Design review: a nanobody against a TetR family transcriptional regulator

The target is a TetR family transcriptional regulator from Actinomyces, possibly one domain of it: MERDEIIESIVSEYDLEAGFIGQLRMRRFDRAGARRISDAIRRISPEGDVFDIRMARHLYAIPILAYWQRERLPSGEQCDLDEFVDRLFEVCVHALGAP
The starting nanobody, the first current lead, is numbered sequentially along its chain: QVQLVESGGGLVQAGGSLRLSCTASGYISKFKIMAWYRQAPGKERELVAAITIGGLAMYADSVKGRFTISRDNTKNTVSLQMDSLKPEDTAVYYCNAFNSARRPSGNRFFWGQGTQVTVSS
Structures and outcomes alike are computed: no measured affinity supports any binding call made here, so each remains a prediction.

1. This trial makes three edits: A to V at position 35 in CDR1, I to Q at position 53 and Y to E at position 59, both in CDR2. Predicted affinity is far lower, and the current lead stays. In the lead, A35 sits against the target's Y67, while I53 and Y59 only graze F89 and W68. The variant's modelled pose is too uncertain to show what replaces these contacts. One possible reason is that Q and E bring polarity and charge to a largely nonpolar area, but the three effects cannot be separated.

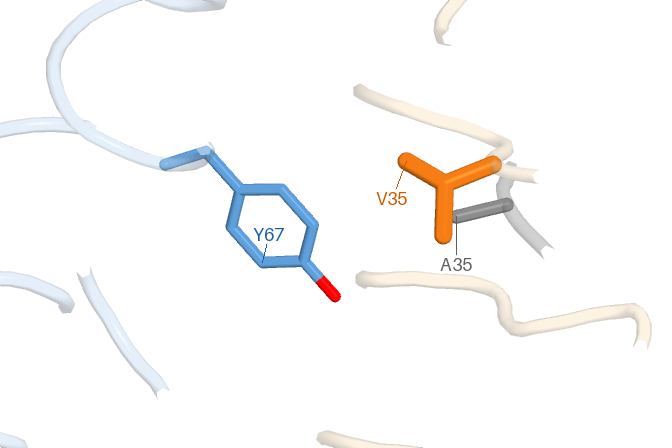
A35V on the binder, with the old side chain gray, the new one orange and the target's Y67 blue. Here and below, any dashes link polar atoms that lie close in one sampled model; the text goes by what most predictions agree on, which may be fewer bonds.

2. Here the edits are A to T at position 35 and R to H at position 108 in CDR3. Together they are expected to hurt badly, so the lead is unchanged. Binder R108 forms a salt bridge with the target's D86 and also packs against D82; A35 again lies on Y67. No trustworthy arrangement emerges for the variant. Histidine is usually less positively charged than arginine, which may weaken the pull toward these acids, though A35T could be just as responsible.

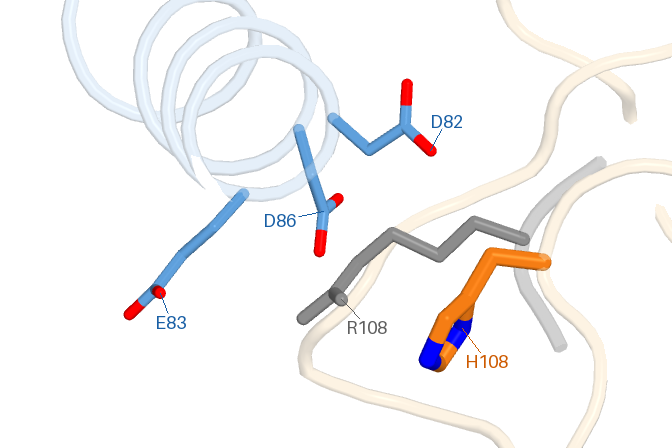
R108H laid onto the earlier design's pose, near target residues D82, E83 and D86.

3. The next edits are I to M at position 33 in CDR1, L to K at position 56 in CDR2, and F to P at position 98 in CDR3. Predicted affinity drops far below that of the current lead, which is kept. Before the change, I33 packs on Y67 and F89, L56 on A61, and F98 on D82, V85 and D86. The new contacts cannot be read with confidence. Losing the aromatic ring at position 98 is a plausible cause, but the trial does not isolate it.

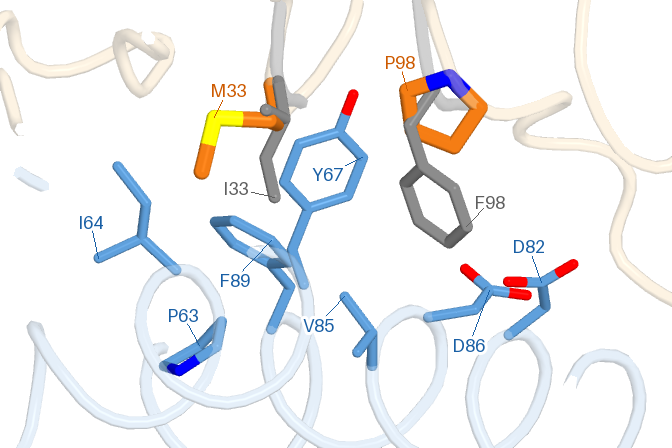
I33M and F98P laid onto the earlier design's pose, with target residues including Y67, V85, D86 and F89.

4. This trial pairs A to E at position 50 in CDR2 with R to H at position 108. The result is a lower predicted affinity, and the lead carries on as before. A50 is a small residue resting against the target's I64, Y67 and W68, and R108 is the partner of D86. The model gives no dependable view of the altered interface. A negative charge facing three mostly nonpolar side chains would probably be unwelcome, although R108H may share the blame.

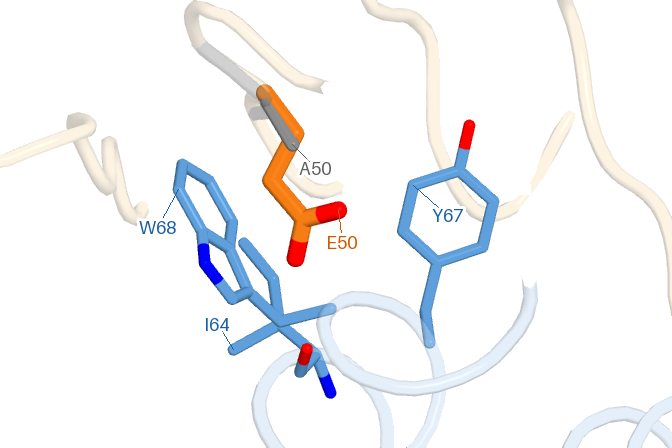
A50E laid onto the earlier design's pose, beside target residues I64, Y67 and W68.

5. Two edits come together: G to V at position 54 in CDR2 and F to L at position 109 in CDR3. Predicted affinity is higher, and this design becomes the current lead. G54 has no lasting contact with the target, whereas V54 packs on Y60 and P99. L109 keeps the packing on R70 but gives up F109's contact with Y67. The nonpolar side chain gained at position 54 may more than repay that loss, though the edits were not tested apart.

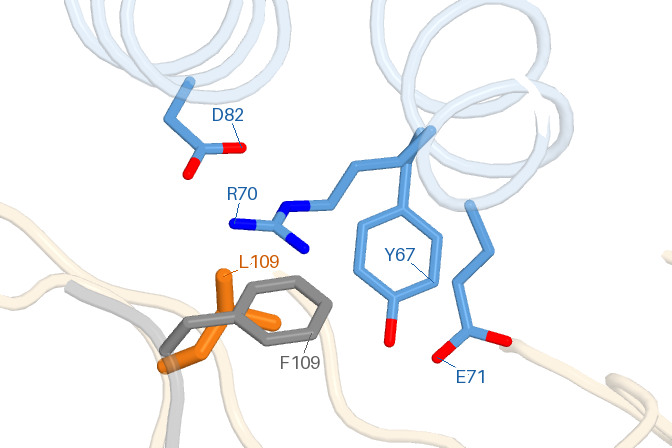
F109L, with target residues Y67, R70, E71 and D82.

6. Three CDR3 edits follow: A to S at position 101, R to Y at position 108 and L to H at position 109. The predicted affinity is about the same, so the lead is retained. S101 loses a slight touch on D86. Y108 still packs on D82, E83 and D86 but no longer has the salt bridge to D86. H109 adds packing on Y67 and hydrogen bonds to R70 and D82, polar gains that may offset the lost charge pairing.

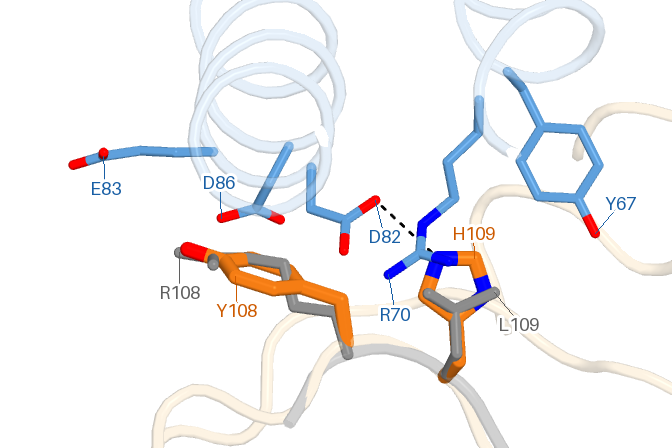
R108Y and L109H, with target residues Y67, R70, D82, E83 and D86.

7. The edits are K to Y at position 32 in CDR1, with T to D at position 52 and M to L at position 58 in CDR2. There is no clear change in predicted affinity, and the lead is not replaced. Y32 keeps the packing on F89 but loses K32's salt bridges to D86 and E90 and its hydrogen bond to D86's backbone. D52 still packs on I64 and F89, and L58 on I64, L65 and W68. The retained nonpolar packing may explain why so little changes.

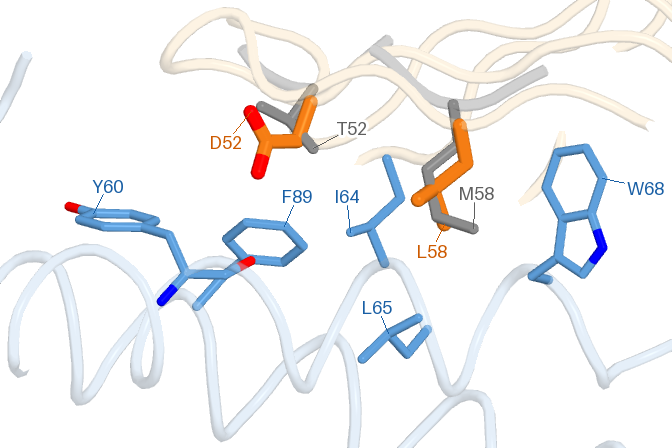
T52D and M58L, with target residues Y60, I64, L65, W68 and F89.

8. A to I at position 35 is combined with L to H at position 109. This pair is expected to hurt, and the lead stands. I35 still packs on Y67, and H109 gains contacts with Y67, R70 and D82. Yet the framework residue Y37 loses both its packing on Y67 and its hydrogen bond to it, and K32 loses its bond to D86's backbone. The bulkier I35 may disturb its surroundings; H109 appeared in a roughly neutral set in trial 6, which makes it a less likely culprit without clearing it.

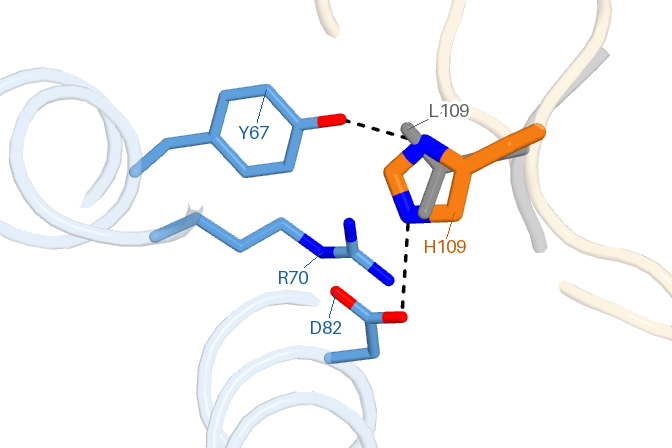
L109H, with target residues Y67, R70 and D82.

9. Now I becomes L at position 33, Y becomes W at position 59, and N becomes S at position 96 in CDR3. Predicted affinity is far lower, leaving the lead in place. L33 keeps Y67 and F89 and adds I64; W59 still only grazes W68; S96 preserves the hydrogen bond to Y67. Elsewhere, A35 and A50 lose their packing on Y67, and Y37 loses E71. These modest shifts do not fully account for so large a drop.

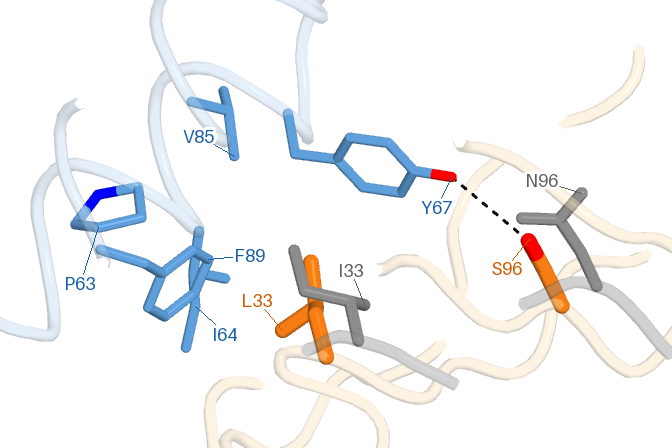
I33L and N96S, with target residues P63, I64, Y67, V85 and F89.

10. This trial changes I to F at position 53 in CDR2 and S to G at position 105 in CDR3. Predicted affinity rises, and the variant takes over as the current lead. F53 packs on F89, just as I53 did, while position 105 has no lasting target contact either way. L56 gives up its packing on Y60. An aromatic ring may suit F89 better than isoleucine does, but a contribution from S105G cannot be excluded.

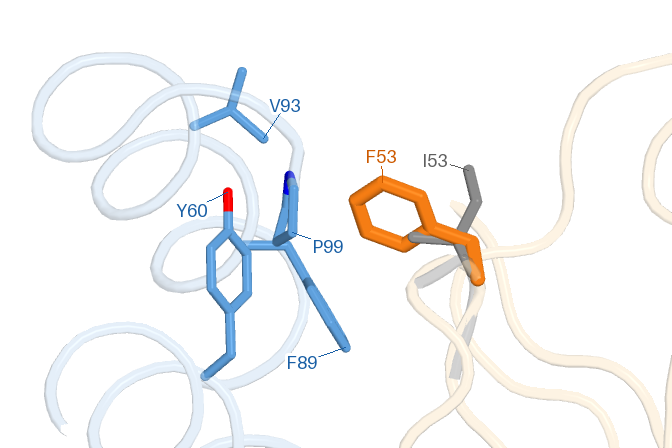
I53F, with target residues Y60, F89, V93 and P99.

11. K to W at position 32 is tried with A to S at position 101. The outcome is close to level with the lead, which remains. W32 swaps the salt bridges to D86 and E90 for a hydrogen bond to D86 and packing on D86, F89, E90 and V93. The backbone of S101 bonds to D86 and R87. Against these gains, binder R108 now lies near the target's R87, and that repulsion between like charges may help cancel them.

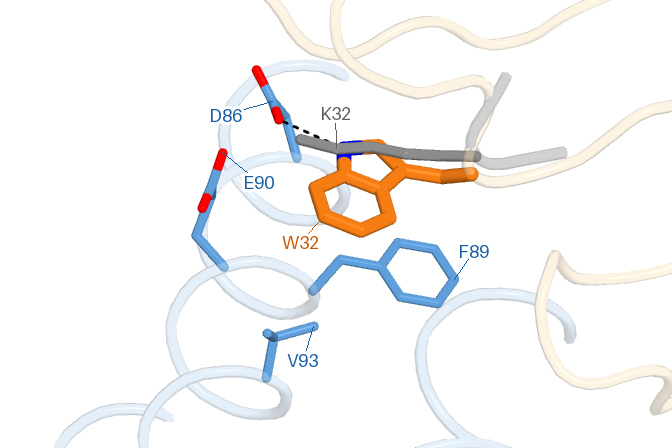
K32W, with target residues D86, F89, E90 and V93.

12. The edits are M to K at position 58 and F to N at position 98. Predicted affinity falls steeply, and the lead is kept. K58 still reaches I64, L65 and W68, but N98 merely brushes D82, where F98 had packed on Y67, D82, V85 and D86. K32 also loses its packing on F89 and its salt bridge to E90. The small polar side chain at position 98 probably cannot replace the phenylalanine's broad nonpolar surface, though M58K may add to the damage.

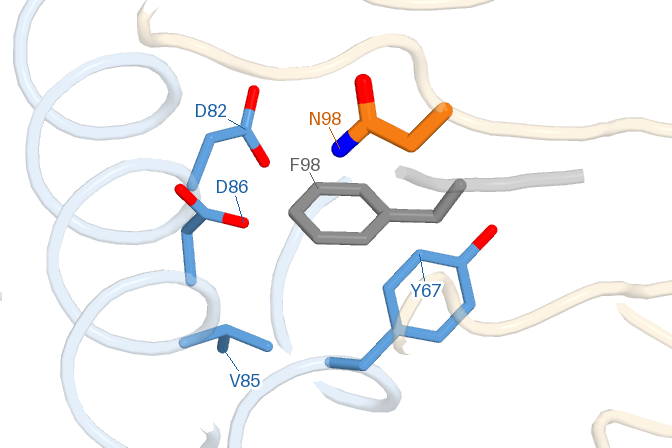
F98N, with target residues Y67, D82, V85 and D86.

13. Three edits are made: T to A at position 52, L to F at position 56 and S to A at position 100 in CDR3. The set is expected to hurt, so nothing is carried forward. A52 retains packing on I64 and F89. F56 moves from A61 to R57, and A100 loses the hydrogen bond that S100 makes to D86. Alanine's side chain cannot form that bond, a likely part of the cost, but L56F is also a candidate.

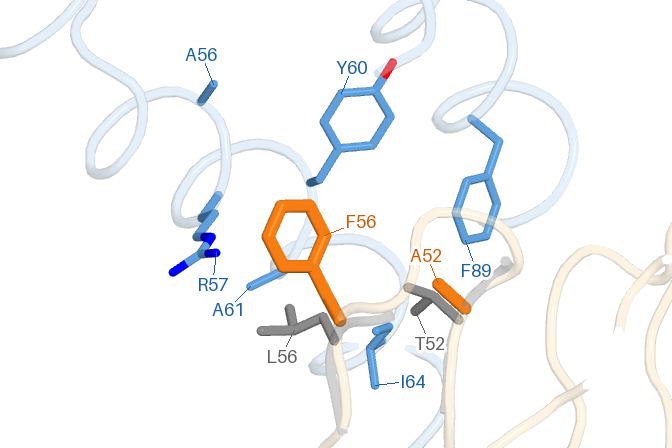
T52A and L56F, with target residues including R57, Y60, A61, I64 and F89.

14. F to L at position 53 is joined by M to P at position 58. Predicted affinity is lower, and the lead holds. L53 has no lasting contact with the target, so the packing of F53 on F89 disappears. P58 stays against I64 and W68 but loses L65. Reduced nonpolar contact at both positions is a reasonable explanation, with no way to divide it between them.

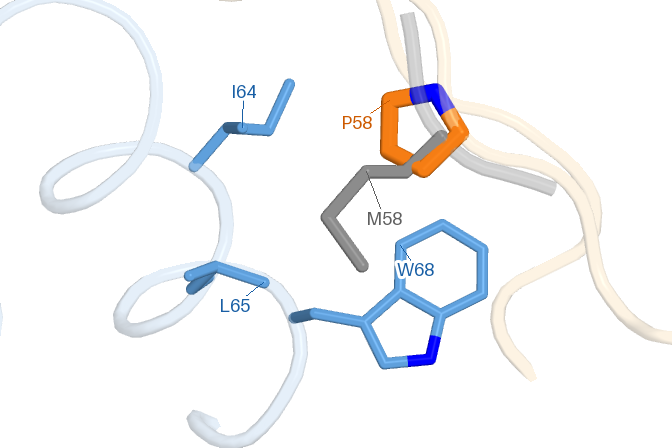
M58P, with target residues I64, L65 and W68.

15. This trial enlarges A to W at position 50 and changes V to M at position 54. Predicted affinity is much lower, and the lead is untouched. A50 had packed on I64, Y67 and W68, and V54 on Y60 and P99; the variant's placement is too unsure to say what survives. Tryptophan may simply be too large for the space alanine fills, but V54M is not ruled out.

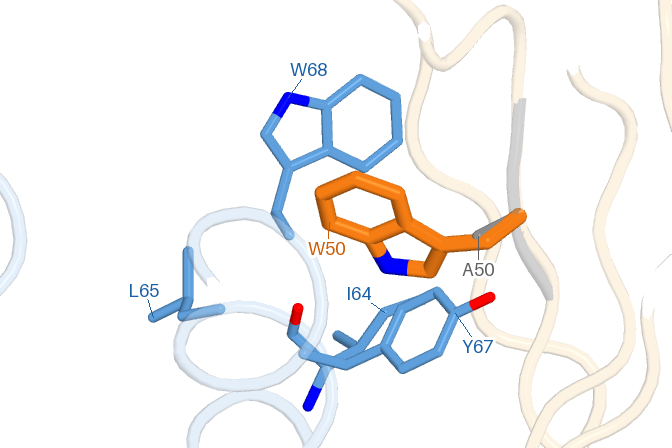
A50W laid onto the earlier design's pose, with target residues I64, L65, Y67 and W68.

16. The edits are P to S at position 104, R to Y at position 108 and L to H at position 109, all in CDR3. Predicted affinity barely moves, and the lead stays. Position 104 makes no steady contact before or after. Y108 keeps its packing on D82, E83 and D86 without the salt bridge, while H109 packs on Y67 and R70 and hydrogen-bonds to R70 and D82. As in trial 6, new polar contacts may balance the lost charge pair.

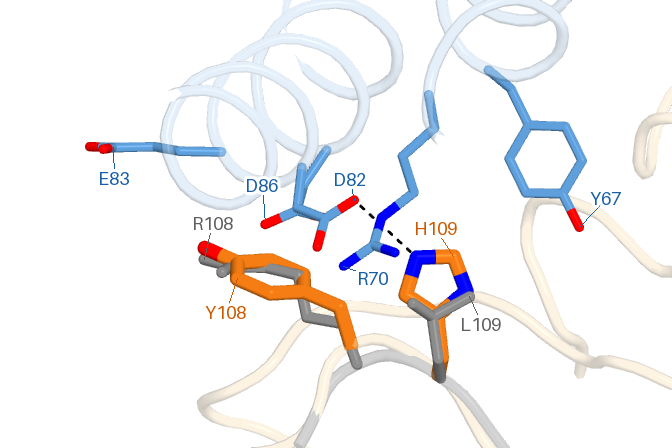
R108Y and L109H, with target residues Y67, R70, D82, E83 and D86.

17. K to W at position 32, T to S at position 52 and N to R at position 99 in CDR3 are made together. The combination is expected to help, and it becomes the current lead. W32 again hydrogen-bonds to D86 and packs on D86, F89, E90 and V93. S52 keeps F89 but loses I64, which I33 now reaches; F53 adds V93, and A101's backbone bonds to D86. R99 makes no steady contact. The wider aromatic packing may help, but K32W was about neutral beside A101S in trial 11, so it does not earn the credit alone.

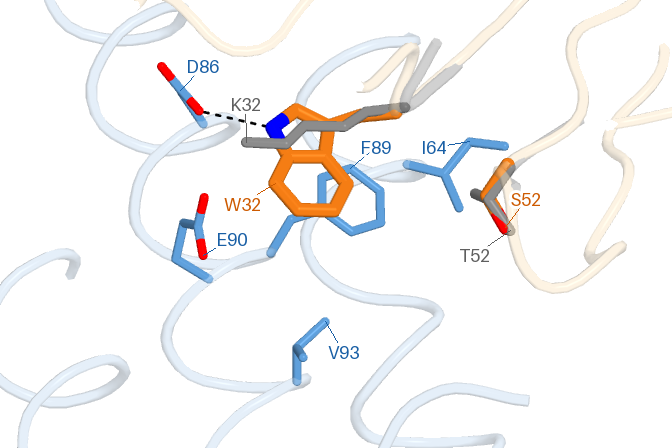
K32W and T52S, with target residues I64, D86, F89, E90 and V93.

The design from trial 17 is the overall best, with a predicted affinity far above the starting design's: QVQLVESGGGLVQAGGSLRLSCTASGYISKFWIMAWYRQAPGKERELVAAISFVGLAMYADSVKGRFTISRDNTKNTVSLQMDSLKPEDTAVYYCNAFRSARRPGGNRLFWGQGTQVTVSS

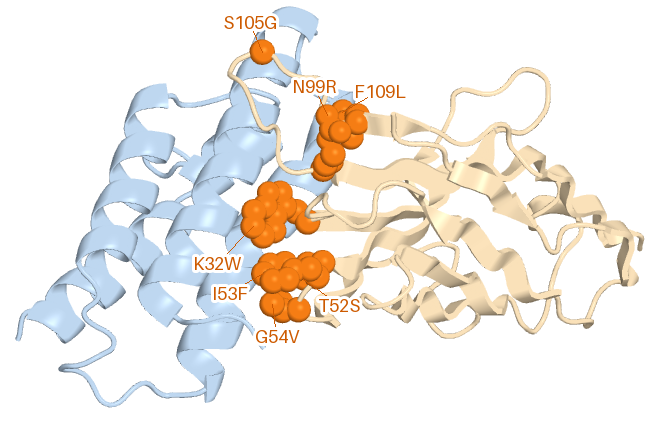
The whole final complex, with the target pale blue, the binder pale orange and the side chains that differ from the start shown as orange spheres.

What this target wants from a binder, as far as the predictions show, is nonpolar and aromatic packing along I64, Y67, W68 and F89, joined to polar or positive partners for the acids D82, D86 and E90. They favor F at position 98, since both P and N appear in sharply losing sets, and F at position 53, where L loses the contact with F89. V at position 54 adds packing on Y60 and P99. W at position 32 is promising but depends on its companions.

Small A is the safer choice at positions 35 and 50: every larger replacement tried there sits in a losing set. Keeping I33, N96 and S100 is also prudent, though none was tested alone. Position 58 tolerates M or L, while K and P come with losses. At position 108, R offers a salt bridge to D86; Y appears tolerable alongside H109, whereas H appears only in losing pairs. Y37, R45 and L47 contact Y67, E71 and W68 but were never edited, so keeping them is a precaution, not a tested lesson.

The main things to avoid are bulk at positions 35 and 50, negative charge at position 50, and loss of the aromatic ring at position 98. Because every trial combined edits, single changes at these positions would be the most informative next comparison.